The target is L-2-amino-thiazoline-4-carboxylic acid hydrolase from a Cytophagales bacterium, possibly just one domain of it.

Target sequence: MKRLLNQEAIITLPLKFIAEFGRHPRLSVFTAWATRLTARLVYRLVRPQPAHTPQQLAEAWIQMMPARGLGFFTTPEITEKTAYAEIHVHCPLRDTGNVEACYRLMNYDRQLMDKTGGQLVVLESQANSGKPYCRLALRAKGEDISDLVPAHWHTSATV

The starting binder was a 121-residue nanobody (VHH): QVQLVESGGGLVQAGGSLRLSCAASGFTGGISNAHWYRQAPGKEREWVAAIFSSGGTTHYADSVKGRFTISRDNAKNTVYLQMNSLKPEDTAVYYCNVLLRIGSSIYREYWGQGTQVTVSA

Predicted complex (target, then binder):
């Protein structure tokens, strides 16, 4: 394990426990509070620069991802308005259909982007897309997102 | 037509060193973030190292930390992986993955074709 893992262990352990609660809609208030608190801590520890462009948002997002397993967090494309990011960590929600749990847990990443100067939409979730990764869109705060379709709006895919 | 060419692989004895290169061409911008991955036969691809554009920050997998160094030369649009104290378990095909600026505000991820590294006991 990396020597810097002390910082990541402080963050990663709470997220593992939060993920177990995120499966349960009755705990949605706790999940929202816990993800917000964890995001505040990580943001203060990483201290990324404020971001105003998609490229800056992608860089800030990557910097706030756990250094352990960092290769599972990629930014495959950046356009004038949007940085696309992907999470390739095997998700416990993969193929469960529980995209609402994914939405609740991703409040962590949404809070990180909000603090940085952006907004985040999950476009594809491992829970219901049939893909081994999640796909995200990052945009500057205040940009129009009406063209983005969040994953949790999708019904379960038929096989 | 973006091209990404990996080189520097080969056969080396345990304890030896190799330097991998990943040279990008066919675009007008620069390299942003870059990673090295490796895949041993019959195993899933694993992440090895990353270098980020902001501040040149580097990160390493625990299995290679202290032995491998990722670096880049922005003038040559090239990313390097210096591999020292090589072990038989480092045997794999090594892939570079780079985020390239291909337009004024457009970036796209590219993968290299892979270069074989073989470490004999």
């Amino acid at each position: 394990m990396k020597r810097l893992l002390n910082q990541e262990a402080i963050i990663t352990l709470p997220l593992k426990f939060i993920a177990e609660f995120g499966r349960h809609p009755r705990l949605s208030v706790f999940t929202a509070w816990a993800t917000r608190l964890t995001a505040r801590l990580v943001y203060r520890l990483v201290r990324p620069q404020p971001a105003h462009t998609p490229q800056q948002l992608a860089e800030a997002w990557i910097q706030m991802m756990p250094a352990r397993g960092l290769g599972f967090f990629t930014t495959p494309e950046i356009t004038e308005k949007t940085a696309y990011a992907e999470i390739h960590v095997h998700c416990p929600l993969r193929d469960t259909g529980n995209v609402e749990a994914c939405y609740r847990l991703m409040n962590y990443d949404r809070q990180l982007m909000d603090k940085t100067g952006g907004q985040l939409v999950v476009l594809e979730s491992q829970a219901n897309s049939g893909k081994p990764y999640c796909r995200l869109a990052l945009r500057a705060k205040g940009e129009d997102i009406s063209d983005l379709v969040p994953a949790h709006w999708h019904t379960s895919a038929t096989v | 037509q973006v091209q990404l060419v990996e080189s520097g692989g080969g056969l080396v004895q345990a304890g030896g060193s190799l330097r991998l290169s990943c040279a990008a061409s066919g675009f007008t911008g620069g390299i942003s973030n870059a990673h090295w991955y490796r895949q041993a036969p019959g195993k899933e691809r694993e992440w090895v190292a990353a270098i980020f554009s902001s501040g040149g920050t580097t990160h390493y997998a625990d299995s290679v930390k202290g032995r491998f160094t990722i670096s880049r030369d922005n003038a040559k649009n090239t990313v390097y992986l210096q591999m020292n104290s090589l072990k038989p378990e480092d045997t794999a095909v090594y892939y570079c993955n780079v985020l390239l600026r291909i337009g004024s505000s457009i970036y796209r991820e590219y993968w290299g074709q892979g270069t074989q590294v073989t470490v004999s006991a």

The site comprised helical target residues (Q7, E8, Q55, E59, I62, Q63, L70, G71) and loop residues (A67 to G69, T74 to E80). Numbering is sequential along each chain and follows no antibody scheme. All structures and changes in binding were computed, and none was confirmed by measurement. Each candidate was compared with its parent, the best design up to that point.

## Candidate 1

Bearing S53->N/E109->Q, the binder was predicted to bind far more strongly, and it became the parent. The starting design had no reliable pose. Now CDR3 residue Q109 rested on target P76, their backbones hydrogen bonded, while CDR2 residue N53 made no lasting contact. Removing a negative charge may have suited this acidic loop, but neither substitution was tested alone.

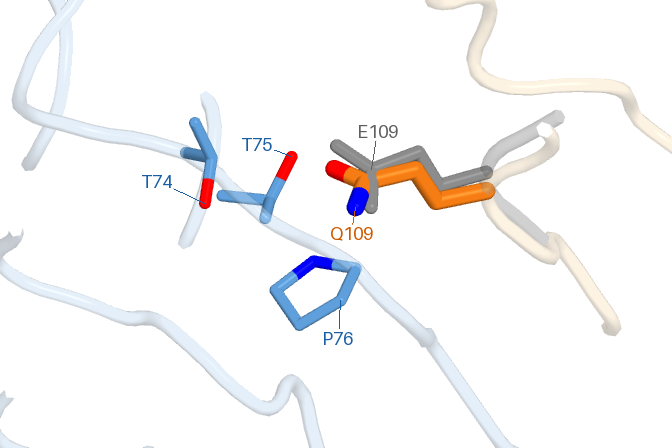
E109->Q near target T74, T75 and P76, with the old side chain gray, the new one orange and target residues blue. In every panel, a dashed line is a polar contact in that particular model; the description keeps to bonds found in a majority of the models.

## Candidate 2

In silico, I106->F sharply lowered affinity and was dropped. In CDR3, I106 had lain against target T79; with phenylalanine, the binder no longer docked convincingly. The rigid ring may have fitted poorly in this parent.

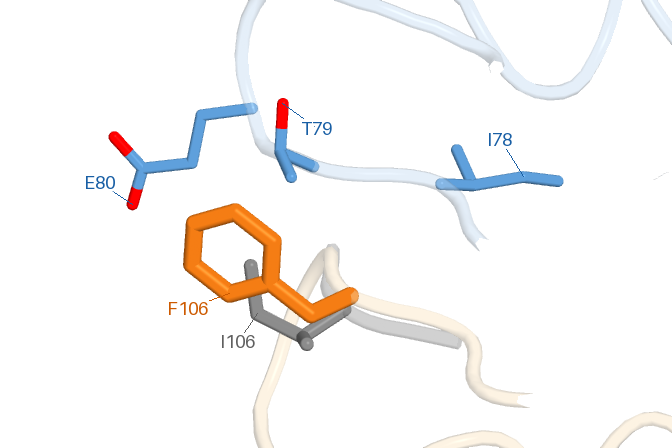
I106->F overlaid on the parent's pose, with target I78, T79 and E80.

## Candidate 3

The modelled complex with R108->E was likely much looser, so the parent stayed. CDR3 residue R108 had formed a salt bridge with target E77, and the candidate had no dependable pose. Charge reversal presumably turned attraction into repulsion.

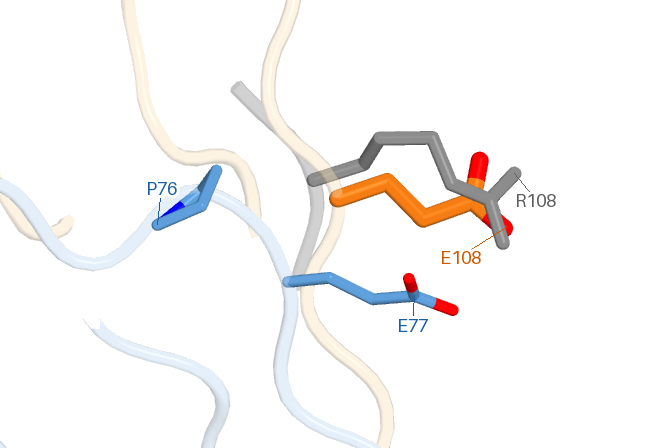
R108->E beside target P76 and E77.

## Candidate 4

For F52->Y, the prediction was a tighter binder, and the substitution was carried forward. Both rings at this CDR2 position covered target I62 and L70, a hydrophobic patch suited to an aromatic side chain. The unchanged contacts did not explain the gain.

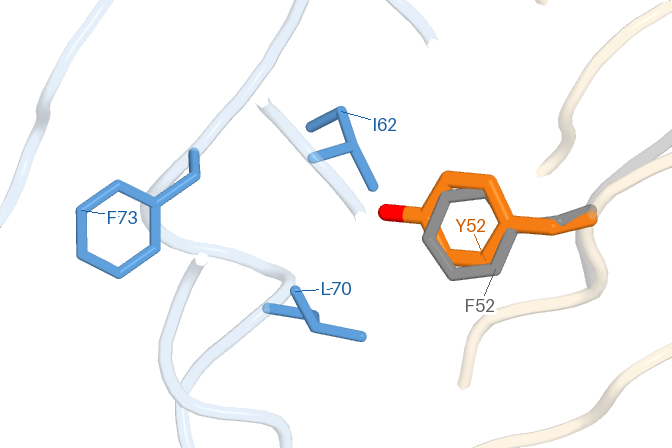
F52->Y with target I62, L70 and F73.

## Candidate 5

Making Y52->L/S105->P/I106->Y/Q109->G sent predicted binding down, and the set was discarded. Binder L52 kept target I62 but lost L70, and G109 kept the backbone bond to target P76 without the packing. In CDR3, P105 met target E80 as serine had, and Y106 reached E80 as well as T79. Binder N53 gained a hydrogen bond to target E59. The packing lost at 52 and 109 may have outweighed these additions.

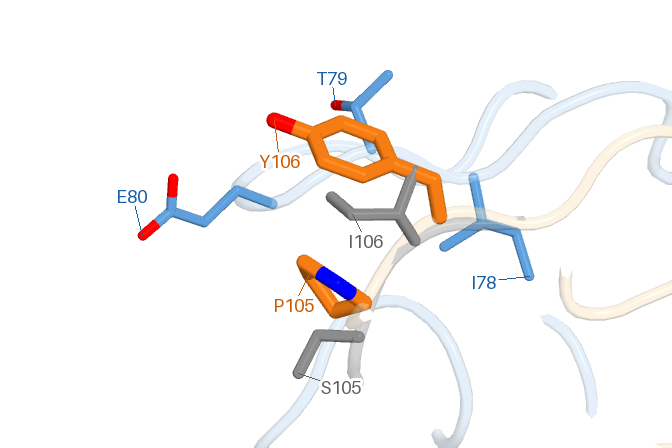
I106->Y and S105->P along target I78, T79 and E80.

## Candidate 6

A34->G/T57->S/L99->N/Q109->D rendered the binder far less potent in the model, with no credible pose, and was rejected. A34 (CDR1) and T57 (CDR2) had made no regular contact, while L99 (CDR3) had grazed target T75, P76 and I78. Putting a polar group there, or an acid in place of Q109 on target P76, could have been responsible.

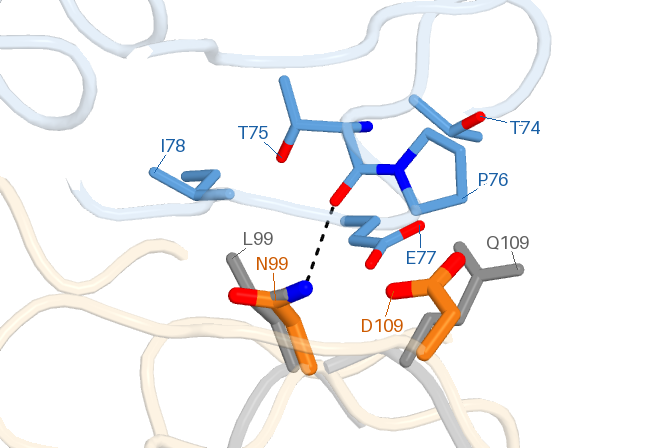
Q109->D and L99->N near target T74 to I78.

## Candidate 7

With G30->S/Y52->F/R101->N/Q109->E, the binder was expected to bind much less strongly and was not kept. Binder positions 30 (CDR1) and 101 (CDR3) had no stable contact before or after. F52 added target Q63 to I62 and L70, and E109 retained both interactions with target P76. The contacts therefore left the loss unexplained, although the added net negative charge may have disfavored this acidic site.

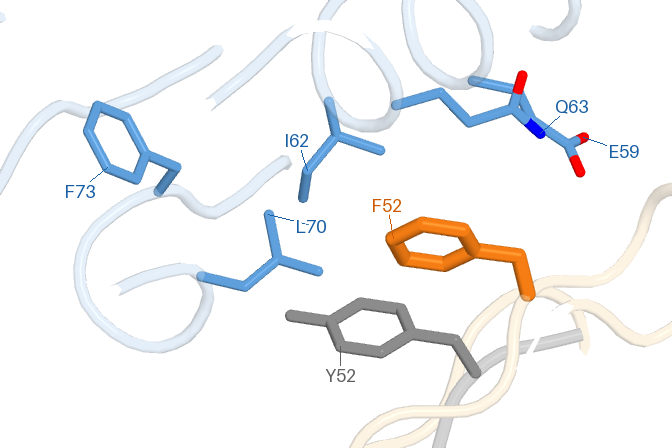
Y52->F with target E59, I62, Q63, L70 and F73.

## Candidate 8

Computationally, Y52->F/N53->S/S105->G/I106->R raised affinity, giving a new parent. Binder F52 spread over target E59 and Q63 as well as I62 and L70. S53 hydrogen bonded to target E59, which asparagine had only brushed. G105 traded packing on target E80 for a bond between their backbones, and R106 lightly touched target I78 to E80 instead of resting on T79.

Binder S32 also gained a hydrogen bond to target Q55, and S54 gained bonds to target E59. Small residues may have let both loops settle closer, but no single substitution could be credited.

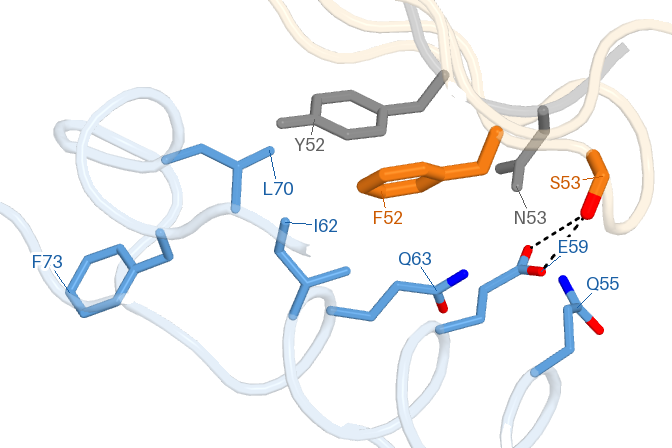
Y52->F and N53->S facing target Q55, E59, I62, Q63 and L70.

## Candidate 9

The complex with R101->Q was predicted to be about as tight as the parent's, and the parent was retained. Neither side chain at this CDR3 position engaged the target consistently. Binder G105 lost its backbone bond to target E80, apparently at little cost.

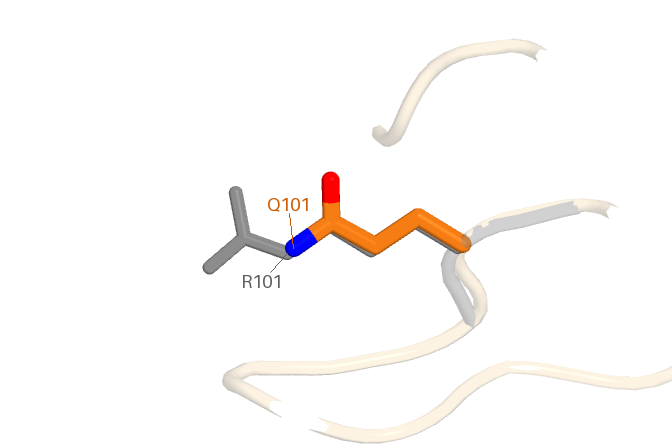
R101->Q, with no target residue close enough to be drawn.

## Candidate 10

A50->I gave a binder computed to be tighter, which became the parent. In CDR2, alanine had skimmed target L70, and isoleucine skimmed I62 too. Binder L99 now packed against target T75, while S54 lost its backbone bond to target E59 and a hydrogen bond to Q63. Better filling beside the hydrophobic patch plausibly outweighed those losses.

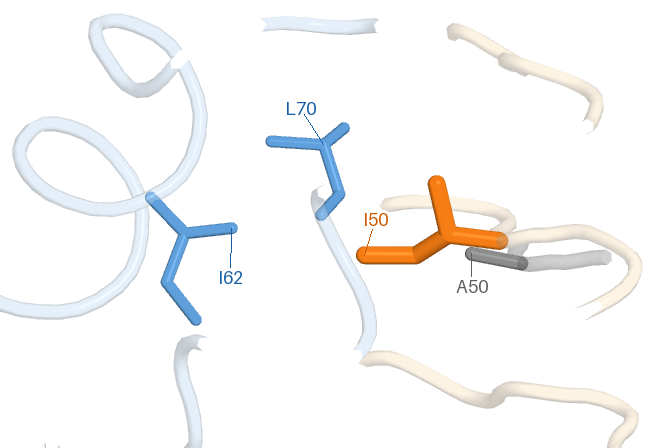
A50->I beside target I62 and L70.

## Candidate 11

Introducing N33->R/F52->T/S53->R/L99->H made predicted binding fall steeply, and the parent stood. No trustworthy pose remained. The set removed binder F52's ring from target E59, I62 and Q63, S53's hydrogen bonds to target Q55 and E59, and L99's packing on target T75. It also put a long side chain at CDR1 position 33, which had just brushed target E59 and I62. Any of these could have mattered.

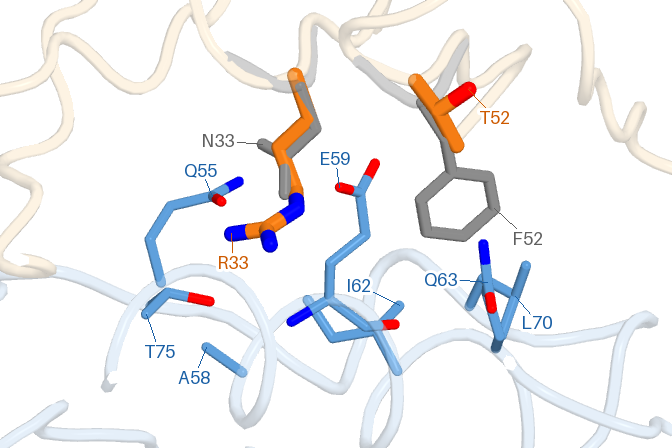
F52->T and N33->R overlaid on the parent's pose, near target Q55, E59, I62, Q63 and L70.

## Candidate 12

S53->T/Q109->Y left the binder far less potent by prediction and was set aside. T53 only grazed target Q55 and E59, losing serine's hydrogen bonds, perhaps because of its extra methyl group. Y109 kept both interactions with target P76 and reached T75, while binder L99 lost its own packing on T75. The ring may have displaced the leucine.

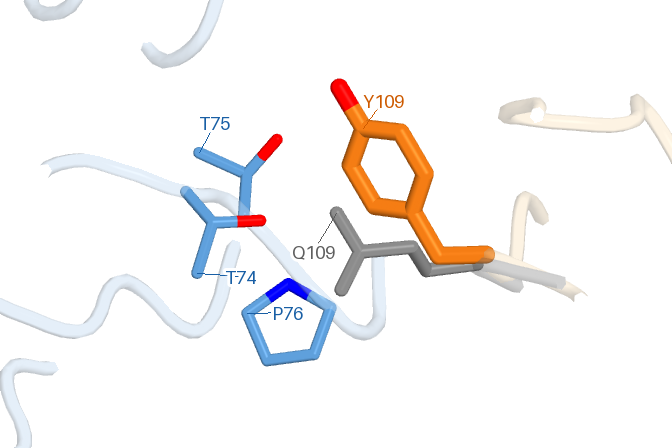
Q109->Y with target T74, T75 and P76.

## Candidate 13

Carrying L99->F, the binder was modelled as binding far more weakly and was not adopted. Leucine had sat against target T75, whereas phenylalanine left no reliable pose. With the earlier asparagine and histidine candidates, this suggested a space suited to a medium aliphatic side chain.

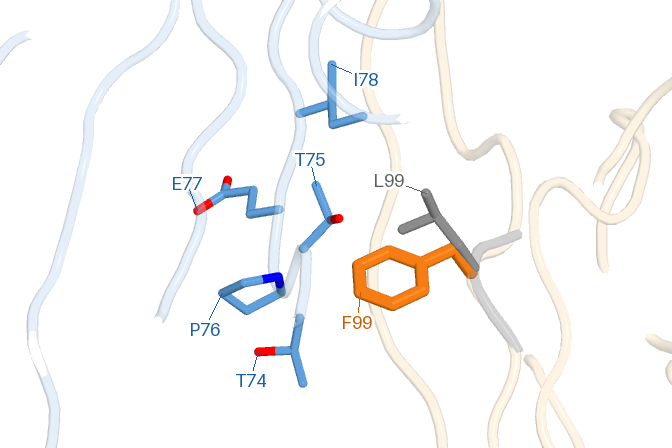
L99->F overlaid on the parent's pose, near target T74 to I78.

## Candidate 14

In silico, S32->F/S104->N/G105->P/R106->M greatly lowered affinity, so the parent remained. In CDR1, F32 exchanged serine's hydrogen bond to target Q55 for packing on Q55, E59 and I78. In CDR3, N104 lost a faint contact with target E80, and M106 settled on target T79. P105, lacking a backbone NH, leaned on E80 without glycine's hydrogen bond. A backbone bond to target E59 shifted from binder S53 to S54. The new packing apparently did not make up for the lost polar interactions and positive charge.

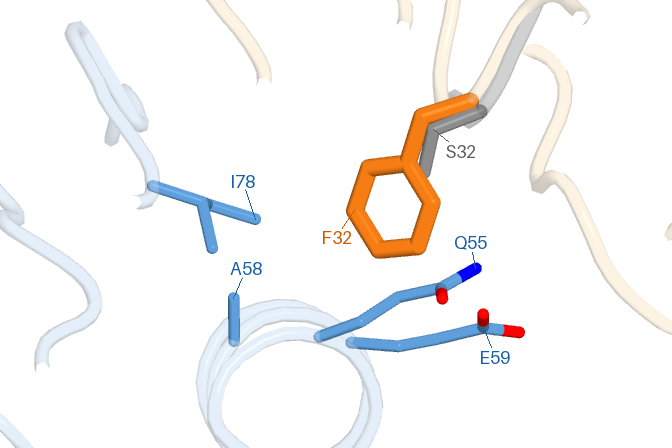
S32->F with target Q55, A58, E59 and I78.

## Candidate 15

With Y107->I, the computed complex was likely far looser, and the substitution was rejected. CDR3 residue Y107 had packed against target Q55 and I78 and shared a backbone hydrogen bond with I78. Isoleucine gave no convincing pose, probably because it was too short to span helix and loop.

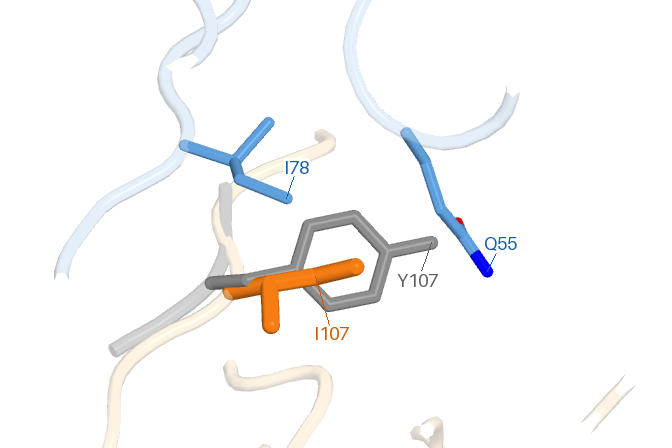
Y107->I with target Q55 and I78.

## Candidate 16

For N33->D/I50->A/S53->D/G105->S, the prediction was a much looser binder without a dependable pose, and it was discarded. Binder N33 and S53 had both been next to target E59, so two aspartates there probably met repulsion. The set also shortened I50 beside target I62 and L70 and replaced G105, which had bonded to the backbone of target E80.

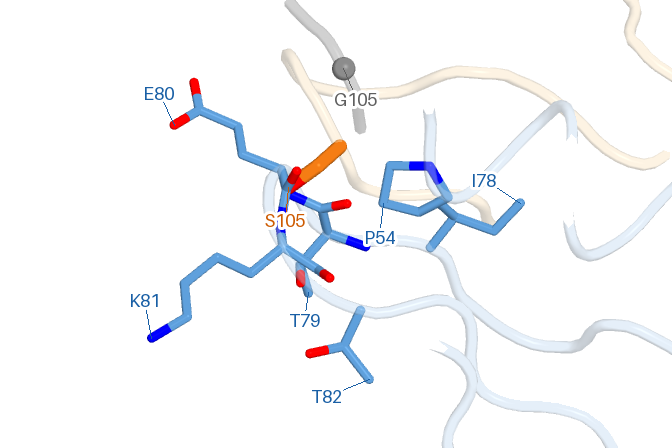
G105->S overlaid on the parent's pose, near target I78 to T82.

## The final design

Candidate 10 was best overall, with a confidently modelled interface and far stronger predicted binding than the start. Its net substitutions were A50->I/S105->G/I106->R/E109->Q.

Final sequence: QVQLVESGGGLVQAGGSLRLSCAASGFTGGISNAHWYRQAPGKEREWVAIIFSSGGTTHYADSVKGRFTISRDNAKNTVYLQMNSLKPEDTAVYYCNVLLRIGSGRYRQYWGQGTQVTVSA

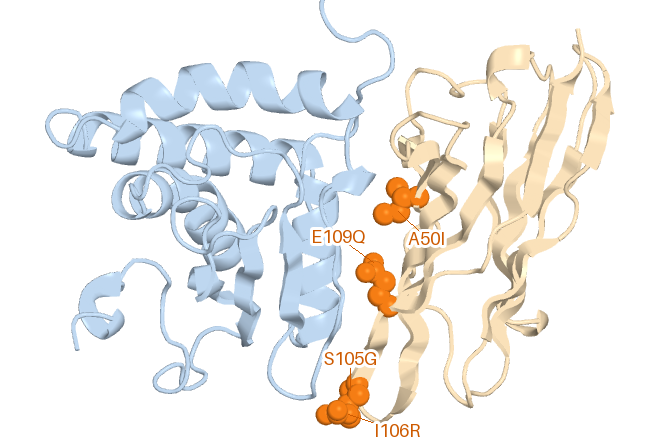
The final complex, with the target pale blue, the binder pale orange and side chains that differ from the start as orange spheres.

The binder's framework, never varied, also contributed. Y37 hydrogen bonded to the backbone of target G71, W47 covered target L70 and G71, and E46 and W47 met target Q7. Binder D62 formed a salt bridge with target R68, while E44 sat near the like charge of target E8. In CDR2, H59 lay on target L70.

The predictions favored a CDR3 that paired with the target loop through backbone bonds, from binder 105, 107 and 109 to target E80, I78 and P76. They favored tyrosine at 107 and leucine at 99, with glycine at 105 and glutamine at 109 supported only in combinations. Against the target's I62 and L70 patch, they favored an aromatic at binder 52 and isoleucine over alanine at 50. Serines at binder 32 and 53 suited hydrogen bonding to target Q55 and E59.

They disfavored phenylalanine at binder 99 or 106, isoleucine at 107 and an acid at 108, near target E77. Less certainly, they also argued against larger residues at 32 and 53, and against new acids facing target E59 or at binder 109.